# Reviewing minibinder substitutions against a DUF2023 domain-containing protein

The target was a DUF2023 domain-containing protein, possibly represented here by a single domain. Its site spanned a helix face and a neighbouring strand and loop.

Target sequence: MQILLHHVYEYNKGLRSLVLHTMSSNERFKTEELLTRKGISYSLQYVNSNKINVFFGKEQCIKIIKSFGEKSLSNFTDEEDFILGVMLGYDRTQQCDRYIKRKGLDPKFIEKKQIS

Starting 72-residue minibinder: SQELLEELDRRYAPIFHEFYAVHDRLMEMLQDNPDLSDEERARVRERIRENKAAFQAVFRRFERELAEIRRQ

In silico complex, binder last:
């Protein structure tokens, strides 16, 4: 709960549009009640019996997250993963590089065939 | 031990998902029905507390089983 409250503080200061926080499943209900009381949009994702992911932030961001469907982060498509990274405020160039690698678009692998 | 962790998760996951679903429905009842009387709201909040207490009891059992697996 203490780390979650710090994230809520940063969000309220306008520093972030979307927050992702992993926590014990035991804290799910307290978290839902807190975010509901504060009027903050959220979505919860099952990780396993012991852990959940909490997404919270601007309503637009949460609507996008919910549109991906109920699935683990490991099952996000490359496009969904990219959108998430951008919404979380990660470095844009790093997210582009990550997407390029996941799609196999690195020109180094293509260039081997052209000179001979 | 990885097989034991996976079996523990398979056993508890549907139980926990049911507690989550009940909680979500009760929270939605409060949010979607602004015309509920104070007495009706109090009854829904009591059901929320009961569901949370039942979940916590099951979660403590889950934690003990998880700890036992990790000790081996």
């Amino acid at each position: 709960m203490q780390i979650l409250l710090h994230h809520v503080y940063e969000y309220n200061k306008g520093l972030r549009s979307l927050v992702l926080h992993t926590m014990s499943s035991n804290e799910r209900f307290k978290t839902e009640e807190l975010l509901t009381r504060k009027g903050i949009s959220y979505s919860l994702q099952y990780v396993n019996s012991n852990k959940i992911n909490v997404f919270f932030g601007k309503e637009q961001c949460i609507k996008i997250i919910k549109s991906f469907g109920e699935k683990s982060l490991s099952n996000f498509t490359d496009e969904e993963d990219f959108i998430l990274g951008v919404m979380l405020g990660y470095d844009r160039t790093q997210q582009c590089d990550r997407y390029i690698k996941r799609k196999g678009l690195d020109p180094k692998f293509i260039e081997k065939k052209q000179i001979s | 031990s990885q097989e034991l962790l996976e079996e523990l998760d398979r056993r508890y996951a549907p139980i926990f998902h049911e507690f989550y679903a009940v909680h979500d429905r009760l929270m939605e009842m409060l949010q979607d029905n602004p015309d509920l009387s104070d007495e009706e709201r109090a009854r829904v909040r009591e059901r929320i507390r009961e569901n949370k207490a039942a979940f916590q009891a099951v979660f403590r059992r889950f934690e003990r089983e998880l700890a036992e697996i990790r000790r081996q």

All structures and binding outcomes here were computed; none came from experiment.

The target's helix presented S25, N26, R28, F29, E32, E33 and T36, while its strand and loop offered Y46, N48, S49 and N50. The binder met them with two helices, the first contributing positions 9 to 27 and the second positions 52 to 62. Each trial made two binder substitutions in the incumbent, the best design up to that point.

## Trial 1: K52→N and F59→D

K52→N with F59→D presumably made the binder far inferior to the incumbent, and no reliable complex emerged. Binder K52 had lain against target F29 and formed a salt bridge with E33, while binder F59 covered target S25 and N26. Asparagine lacks lysine's reach and charge, and aspartate puts a charge where a ring had been, so either could have been responsible.

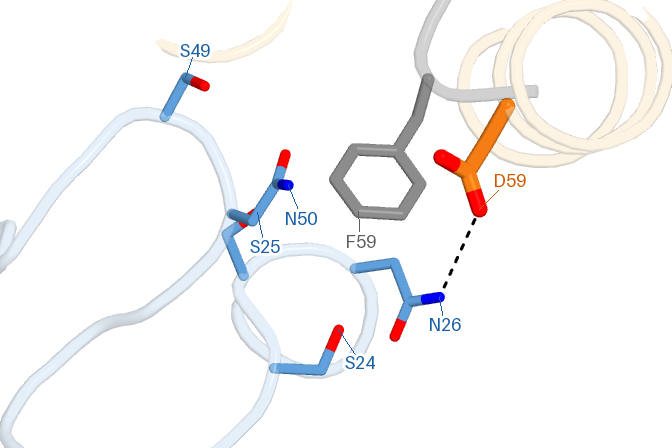
F59→D near target S25 and N26, with the old side chain gray, the new one orange and target residues blue. Throughout, dashed lines are the polar contacts of just the one model drawn; the discussion ignores those that don't recur across predictions.

## Trial 2: D9→E and D24→S

D9→E with D24→S was flagged as a possible affinity gain, and the variant became the incumbent. On the first helix, E9 kept the hydrogen bonds to target Y46 and S49, and its longer chain also reached N48. S24 gave up a salt bridge to target R28 but replaced a like-charge approach to E32 with a hydrogen bond, plausibly relieving repulsion.

Binder Y20, H23 and Q31 gained contact with target Y46, E32 and T36 respectively, while binder A13 lost its backbone hydrogen bond to target S49.

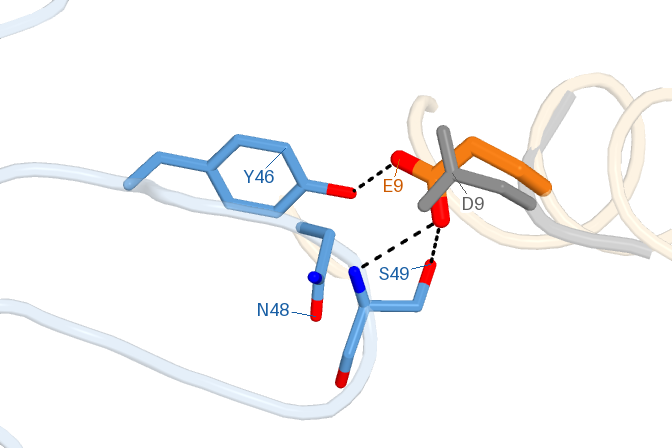
D9→E beside target Y46, N48 and S49.

## Trial 3: Y20→L and F62→W

The Y20→L, F62→W variant was predicted to bind far more weakly than the incumbent, with no dependable pose. Binder Y20 had spanned target R28, F29 and Y46, and binder F62 had rested on the target loop at S49 and N50. Leucine may have underfilled the first site, or tryptophan crowded the second.

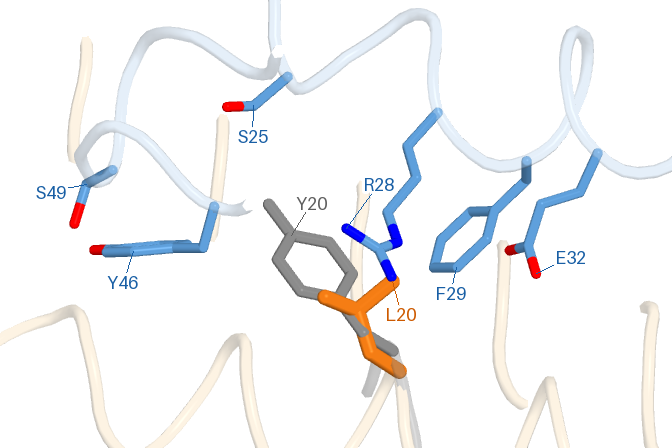
Y20→L, overlaid on the earlier pose, near target R28, F29 and Y46.

## Trial 4: A13→V and L66→V

For predicted binding, A13→V with L66→V was severely detrimental, leaving the binder's placement uncertain. Binder A13 had only grazed target Y46 and S49, as binder L66 had target N50, so lost contacts explained little. Branched valine suits helices poorly and may have been too bulky at position 13.

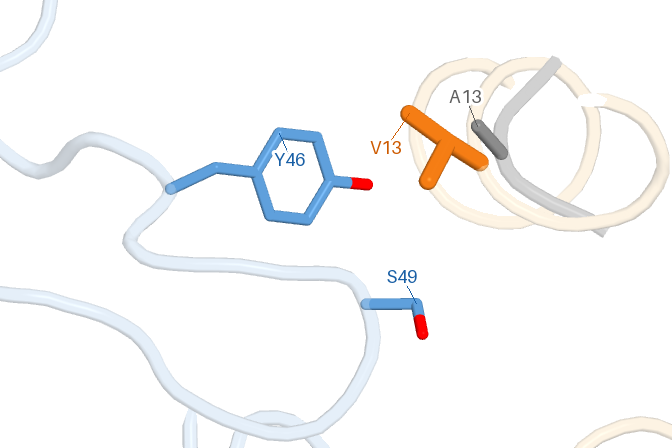
A13→V beside target Y46 and S49.

## Trial 5: F19→H and L66→Q

With F19→H and L66→Q, the complex was expected to be about as stable as before, and the incumbent stayed. Binder H19 brushed target F29 just as phenylalanine had, and the amide of Q66 hydrogen-bonded to target N50. Binder Q31 slipped off target T36 and binder F59 off target S25, perhaps offsetting the new bond.

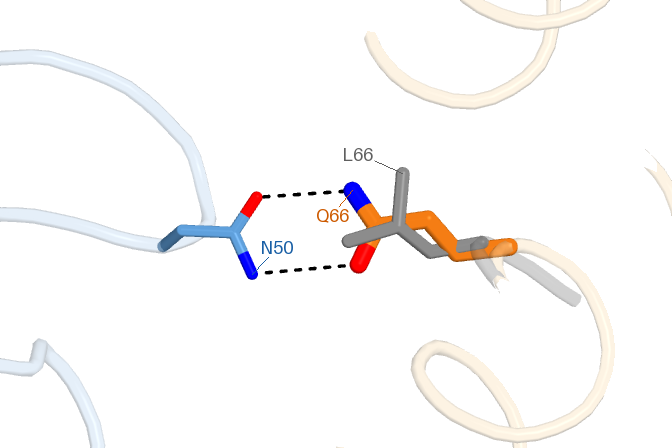
L66→Q beside target N50.

## Trial 6: E9→Q and F19→Y

E9→Q with F19→Y presumably left the binder far inferior to the incumbent, without a credible bound arrangement. Glutamine matches glutamate in length but lacks the charge that may have strengthened the hydrogen bonds to target Y46 and S49. Binder position 19 had scarcely met target F29, although its added hydroxyl could not be cleared of blame.

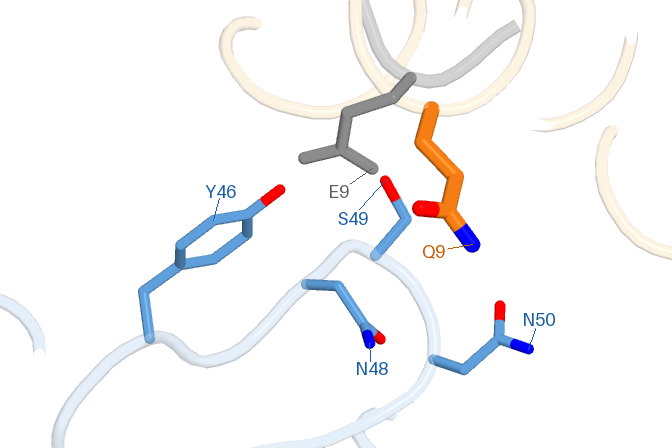
E9→Q near target Y46, N48 and S49.

## Trial 7: Q31→E and K52→I

Q31→E with K52→I raised a flag for a large predicted affinity loss, and no pose could be trusted. Binder Q31 had touched target T36, so glutamate would add negative charge near an already acidic helix. Isoleucine at 52 could offer target F29 a hydrophobic surface but could not pair with E33.

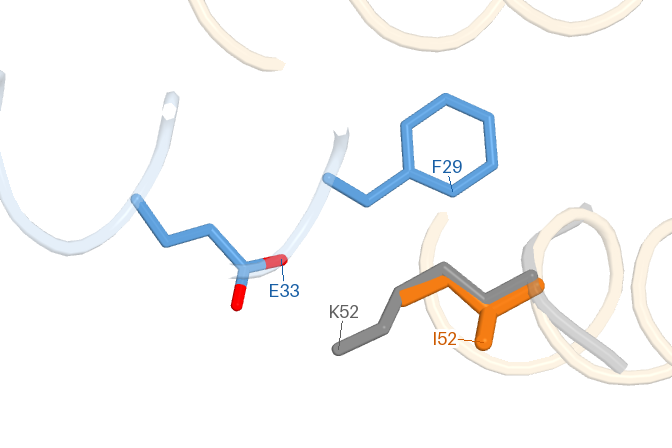
K52→I, overlaid on the earlier pose, near target F29 and E33.

## Trial 8: E9→D and M27→L

Computed binding of the E9→D, M27→L variant was weaker than the incumbent's. The shorter D9 retained the hydrogen bonds to target Y46 and S49 but no longer reached N48. L27 kept methionine's contacts with target E33 and T36 and added E32, while binder F59 lost target S25. The shortened acid was a plausible cause, though it was not tested alone.

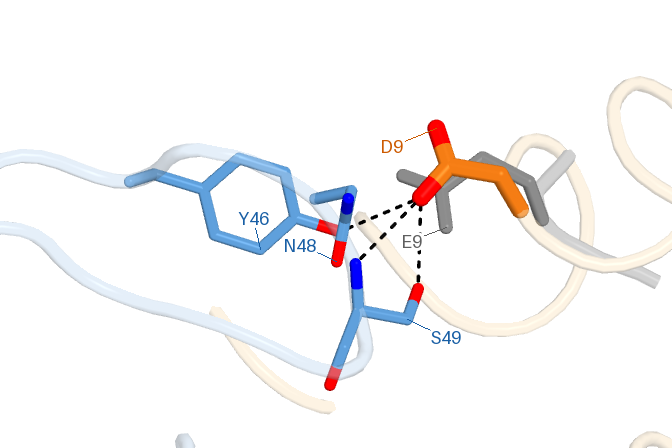
E9→D beside target Y46, N48 and S49.

## Trial 9: Y20→Q and I48→K

Y20→Q with I48→K was strongly detrimental to modelled binding and gave no convincing complex. Glutamine removed the broad ring that had met target R28, F29 and Y46. Binder I48 had been only marginally in contact with target E33, and any attraction a lysine offered there did not rescue the pair.

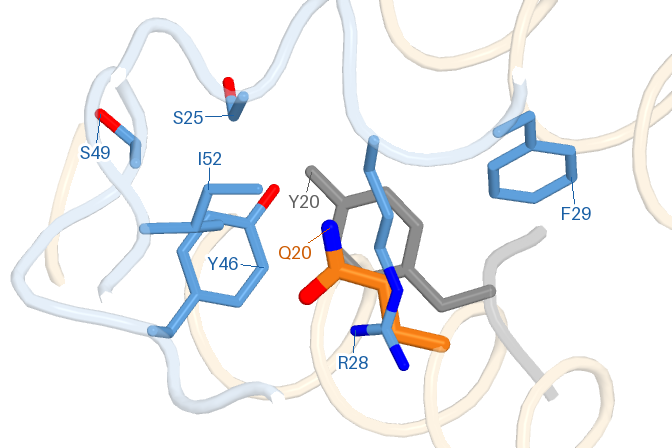
Y20→Q near target R28, F29 and Y46.

## Trial 10: F16→L and F59→V

Given F16→L and F59→V, the complex was predicted to be much less stable, and its geometry was unresolved. Binder F16 had covered target S49, and binder F59 target S25 and N26. Both replacements were hydrophobic but smaller, suggesting that size or ring shape mattered at one or both positions.

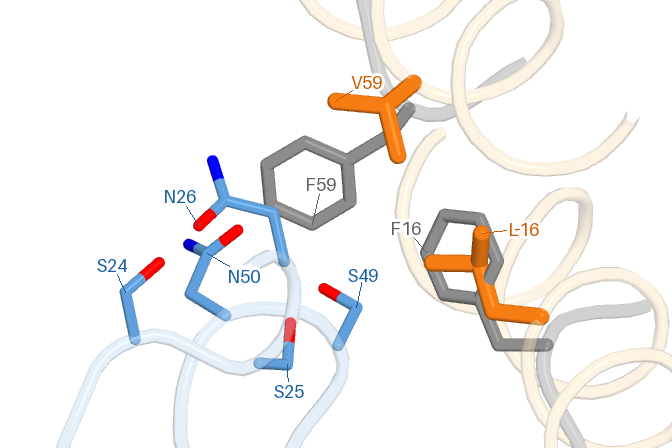
F59→V and F16→L near target S25, N26 and S49.

## Trial 11: A13→H and Y20→H

A13→H with Y20→H presumably produced a much poorer binder than the incumbent, with no settled pose. Histidine at 13 added bulk close to target Y46 and S49. At 20 it kept a ring, but a smaller, more polar one that may have covered target R28, F29 and Y46 poorly.

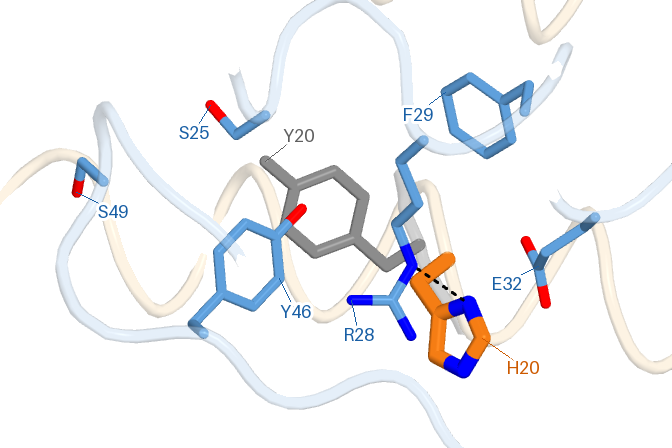
Y20→H near target R28, F29 and Y46.

## Trial 12: H17→K and M27→L

H17→K with M27→L registered as a possible affinity gain, and both were carried forward. Binder K17 lay against target Y46 as histidine had, and binder A13 now packed there too. L27 touched target E32 and E33, where methionine had touched E33 and T36.

Binder F59 again lost target S25, so that loss alone was unlikely to explain trial 8. Leucine appeared in both trials, which suggested that its partners made the difference.

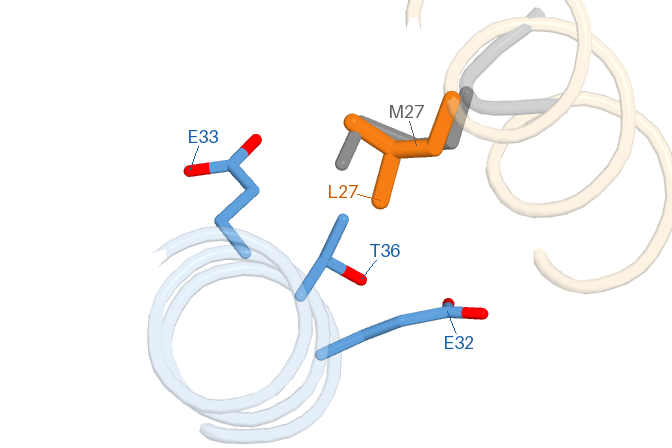
M27→L beside target E32, E33 and T36.

## Trial 13: Q31→K and F59→W

The Q31→K, F59→W variant had stronger predicted binding than the incumbent and replaced it. On the second helix, W59 covered both target S25 and N26, where phenylalanine had retained only N26. K31 gave up the contact with target T36 and found no lasting partner. The larger ring was the more visible explanation, but lysine's charge near the acidic target helix might also have helped.

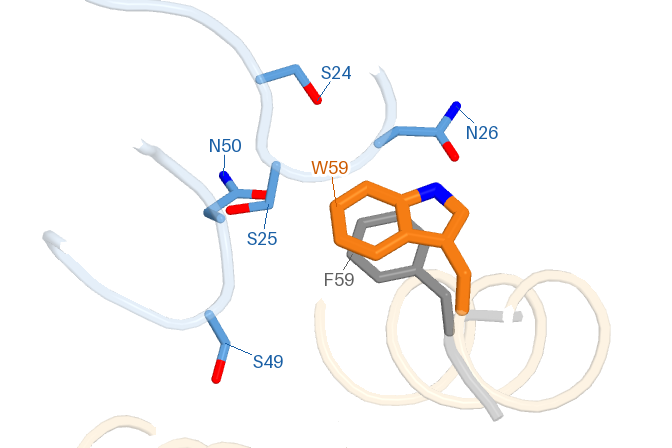
F59→W beside target S25 and N26.

## Trial 14: A13→G and Y20→F

For predicted binding, A13→G with Y20→F was beneficial, giving a new incumbent. G13 traded alanine's packing on target Y46 for a backbone hydrogen bond to S49, perhaps because losing the methyl allowed a closer approach. F20 kept the contacts with target R28, F29 and Y46, so the hydroxyl appeared dispensable. Binder F55 also regained contact with target N26.

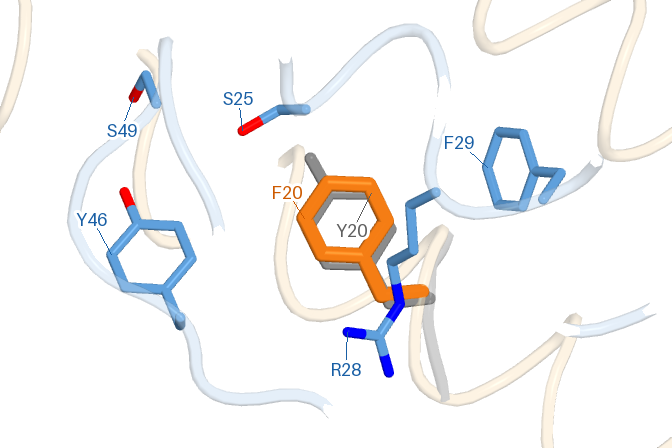
Y20→F beside target R28, F29 and Y46.

## Trial 15: K52→P and R70→V

With K52→P and R70→V, the modelled complex was far less stable and lacked a reliable pose. Proline removed the salt bridge to target E33 and the chain lying on F29, and could have distorted the second helix. Binder R70 had merely skimmed target N50.

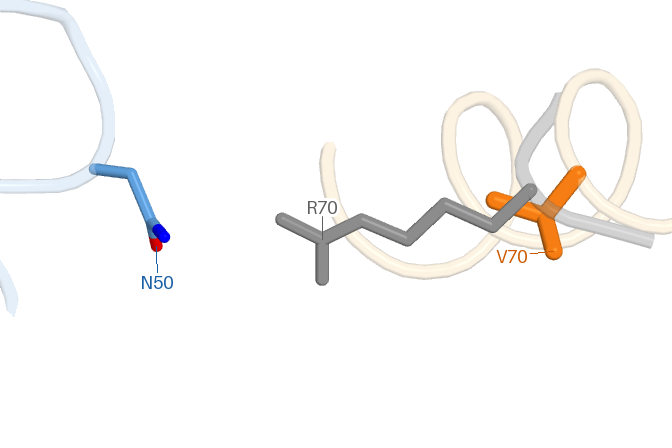
R70→V, overlaid on the earlier pose, near target N50.

## Trial 16: Y12→L and L27→Y

Y12→L with L27→Y presumably put the binder far below the incumbent, and its position was undetermined. Binder L27 had fitted against target E32 and E33, where a rigid tyrosine ring may have lacked room. Binder Y12 had hardly reached target S49, though it could have supported the binder's own fold.

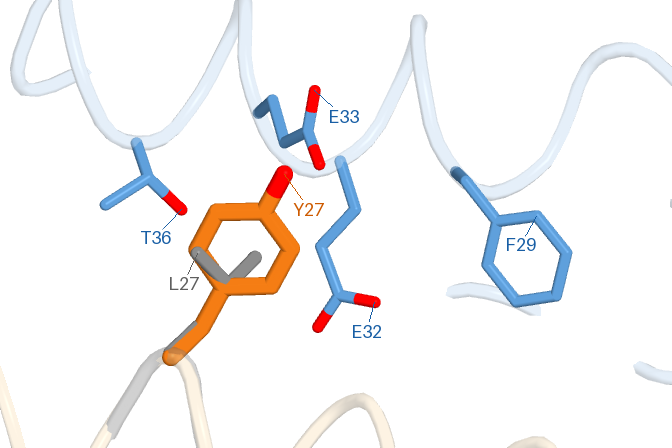
L27→Y, overlaid on the earlier pose, near target E32, E33 and T36.

## Trial 17: F19→W and R70→S

F19→W with R70→S was flagged for a large predicted affinity loss, with no trustworthy complex. Binder F19 and R70 had made only glancing contact with target F29 and N50 respectively, so the interface contacts did not explain the result.

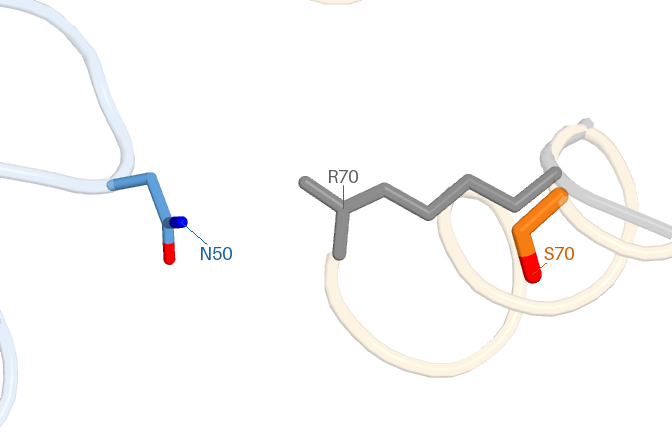
R70→S, overlaid on the earlier pose, near target N50.

## Trial 18: K31→I and F55→E

The K31→I, F55→E variant was expected to bind far more weakly than the incumbent and found no clear pose. Binder F55 had packed against target N26 and F29, and burying a carboxylate against that ring would probably be costly. K31 had been peripheral to target T36, although isoleucine also removed its positive charge.

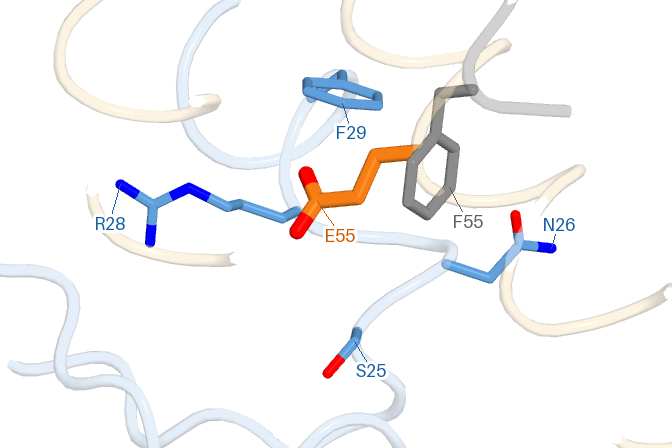
F55→E, overlaid on the earlier pose, near target N26 and F29.

## Trial 19: L27→F and F55→M

L27→F with F55→M was heavily detrimental to computed binding, and no dependable complex formed. Phenylalanine at 27 may have crowded target E32 and E33, as suspected for tyrosine. Methionine at 55 stayed hydrophobic but lacked a flat face for target N26 and F29.

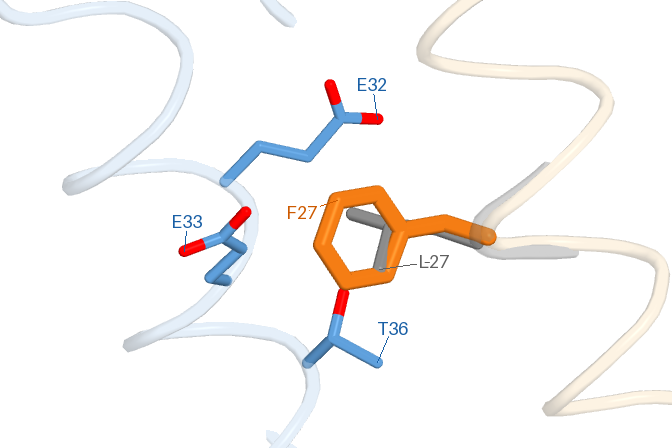
L27→F, overlaid on the earlier pose, near target E32, E33 and T36.

## The resulting design

The best design came from trial 14 and carried D9→E, A13→G, H17→K, Y20→F, D24→S, M27→L, Q31→K and F59→W. Its predicted binding was far better than the starting design's, and its interface was modelled with confidence.

Final sequence: SQELLEELERRYGPIFKEFFAVHSRLLEMLKDNPDLSDEERARVRERIRENKAAFQAVWRRFERELAEIRRQ

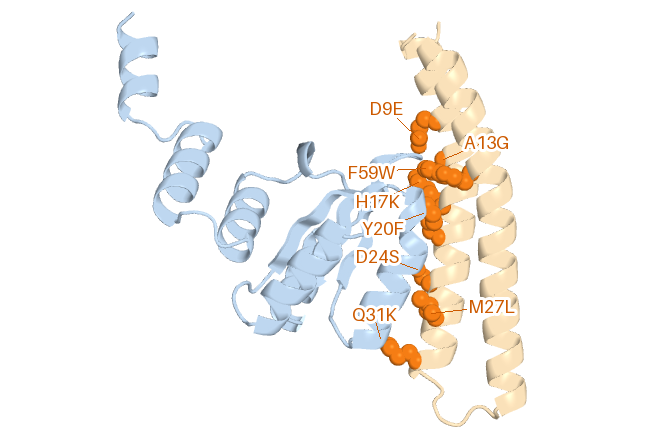
The final complex, with the target pale blue, the binder pale orange and side chains changed from the start as orange spheres.

## What the target wants

Because substitutions came in pairs, these preferences were inferred rather than isolated. At the target's strand and loop, the predictions favored binder E9 for hydrogen bonds to Y46 and S49, with minimal bulk at binder position 13. Binder K17 lay on target Y46, and binder F16 and F62 covered the loop.

Around target F29, the predictions favored phenylalanine at binder positions 20 and 55, with tryptophan at 59 over target S25 and N26. Binder Q56 added a hydrogen bond to target N26. The target's acidic E32 and E33 suited neutral hydrogen-bonding partners in binder H23 and S24, an aliphatic L27, and a salt bridge from binder K52.

The predictions disfavored pairs that shrank or charged the rings at binder positions 16, 20, 55 and 59, enlarged position 13, or put a ring at 27. Pairs that shortened or neutralized binder E9, or replaced binder K52, also fared poorly.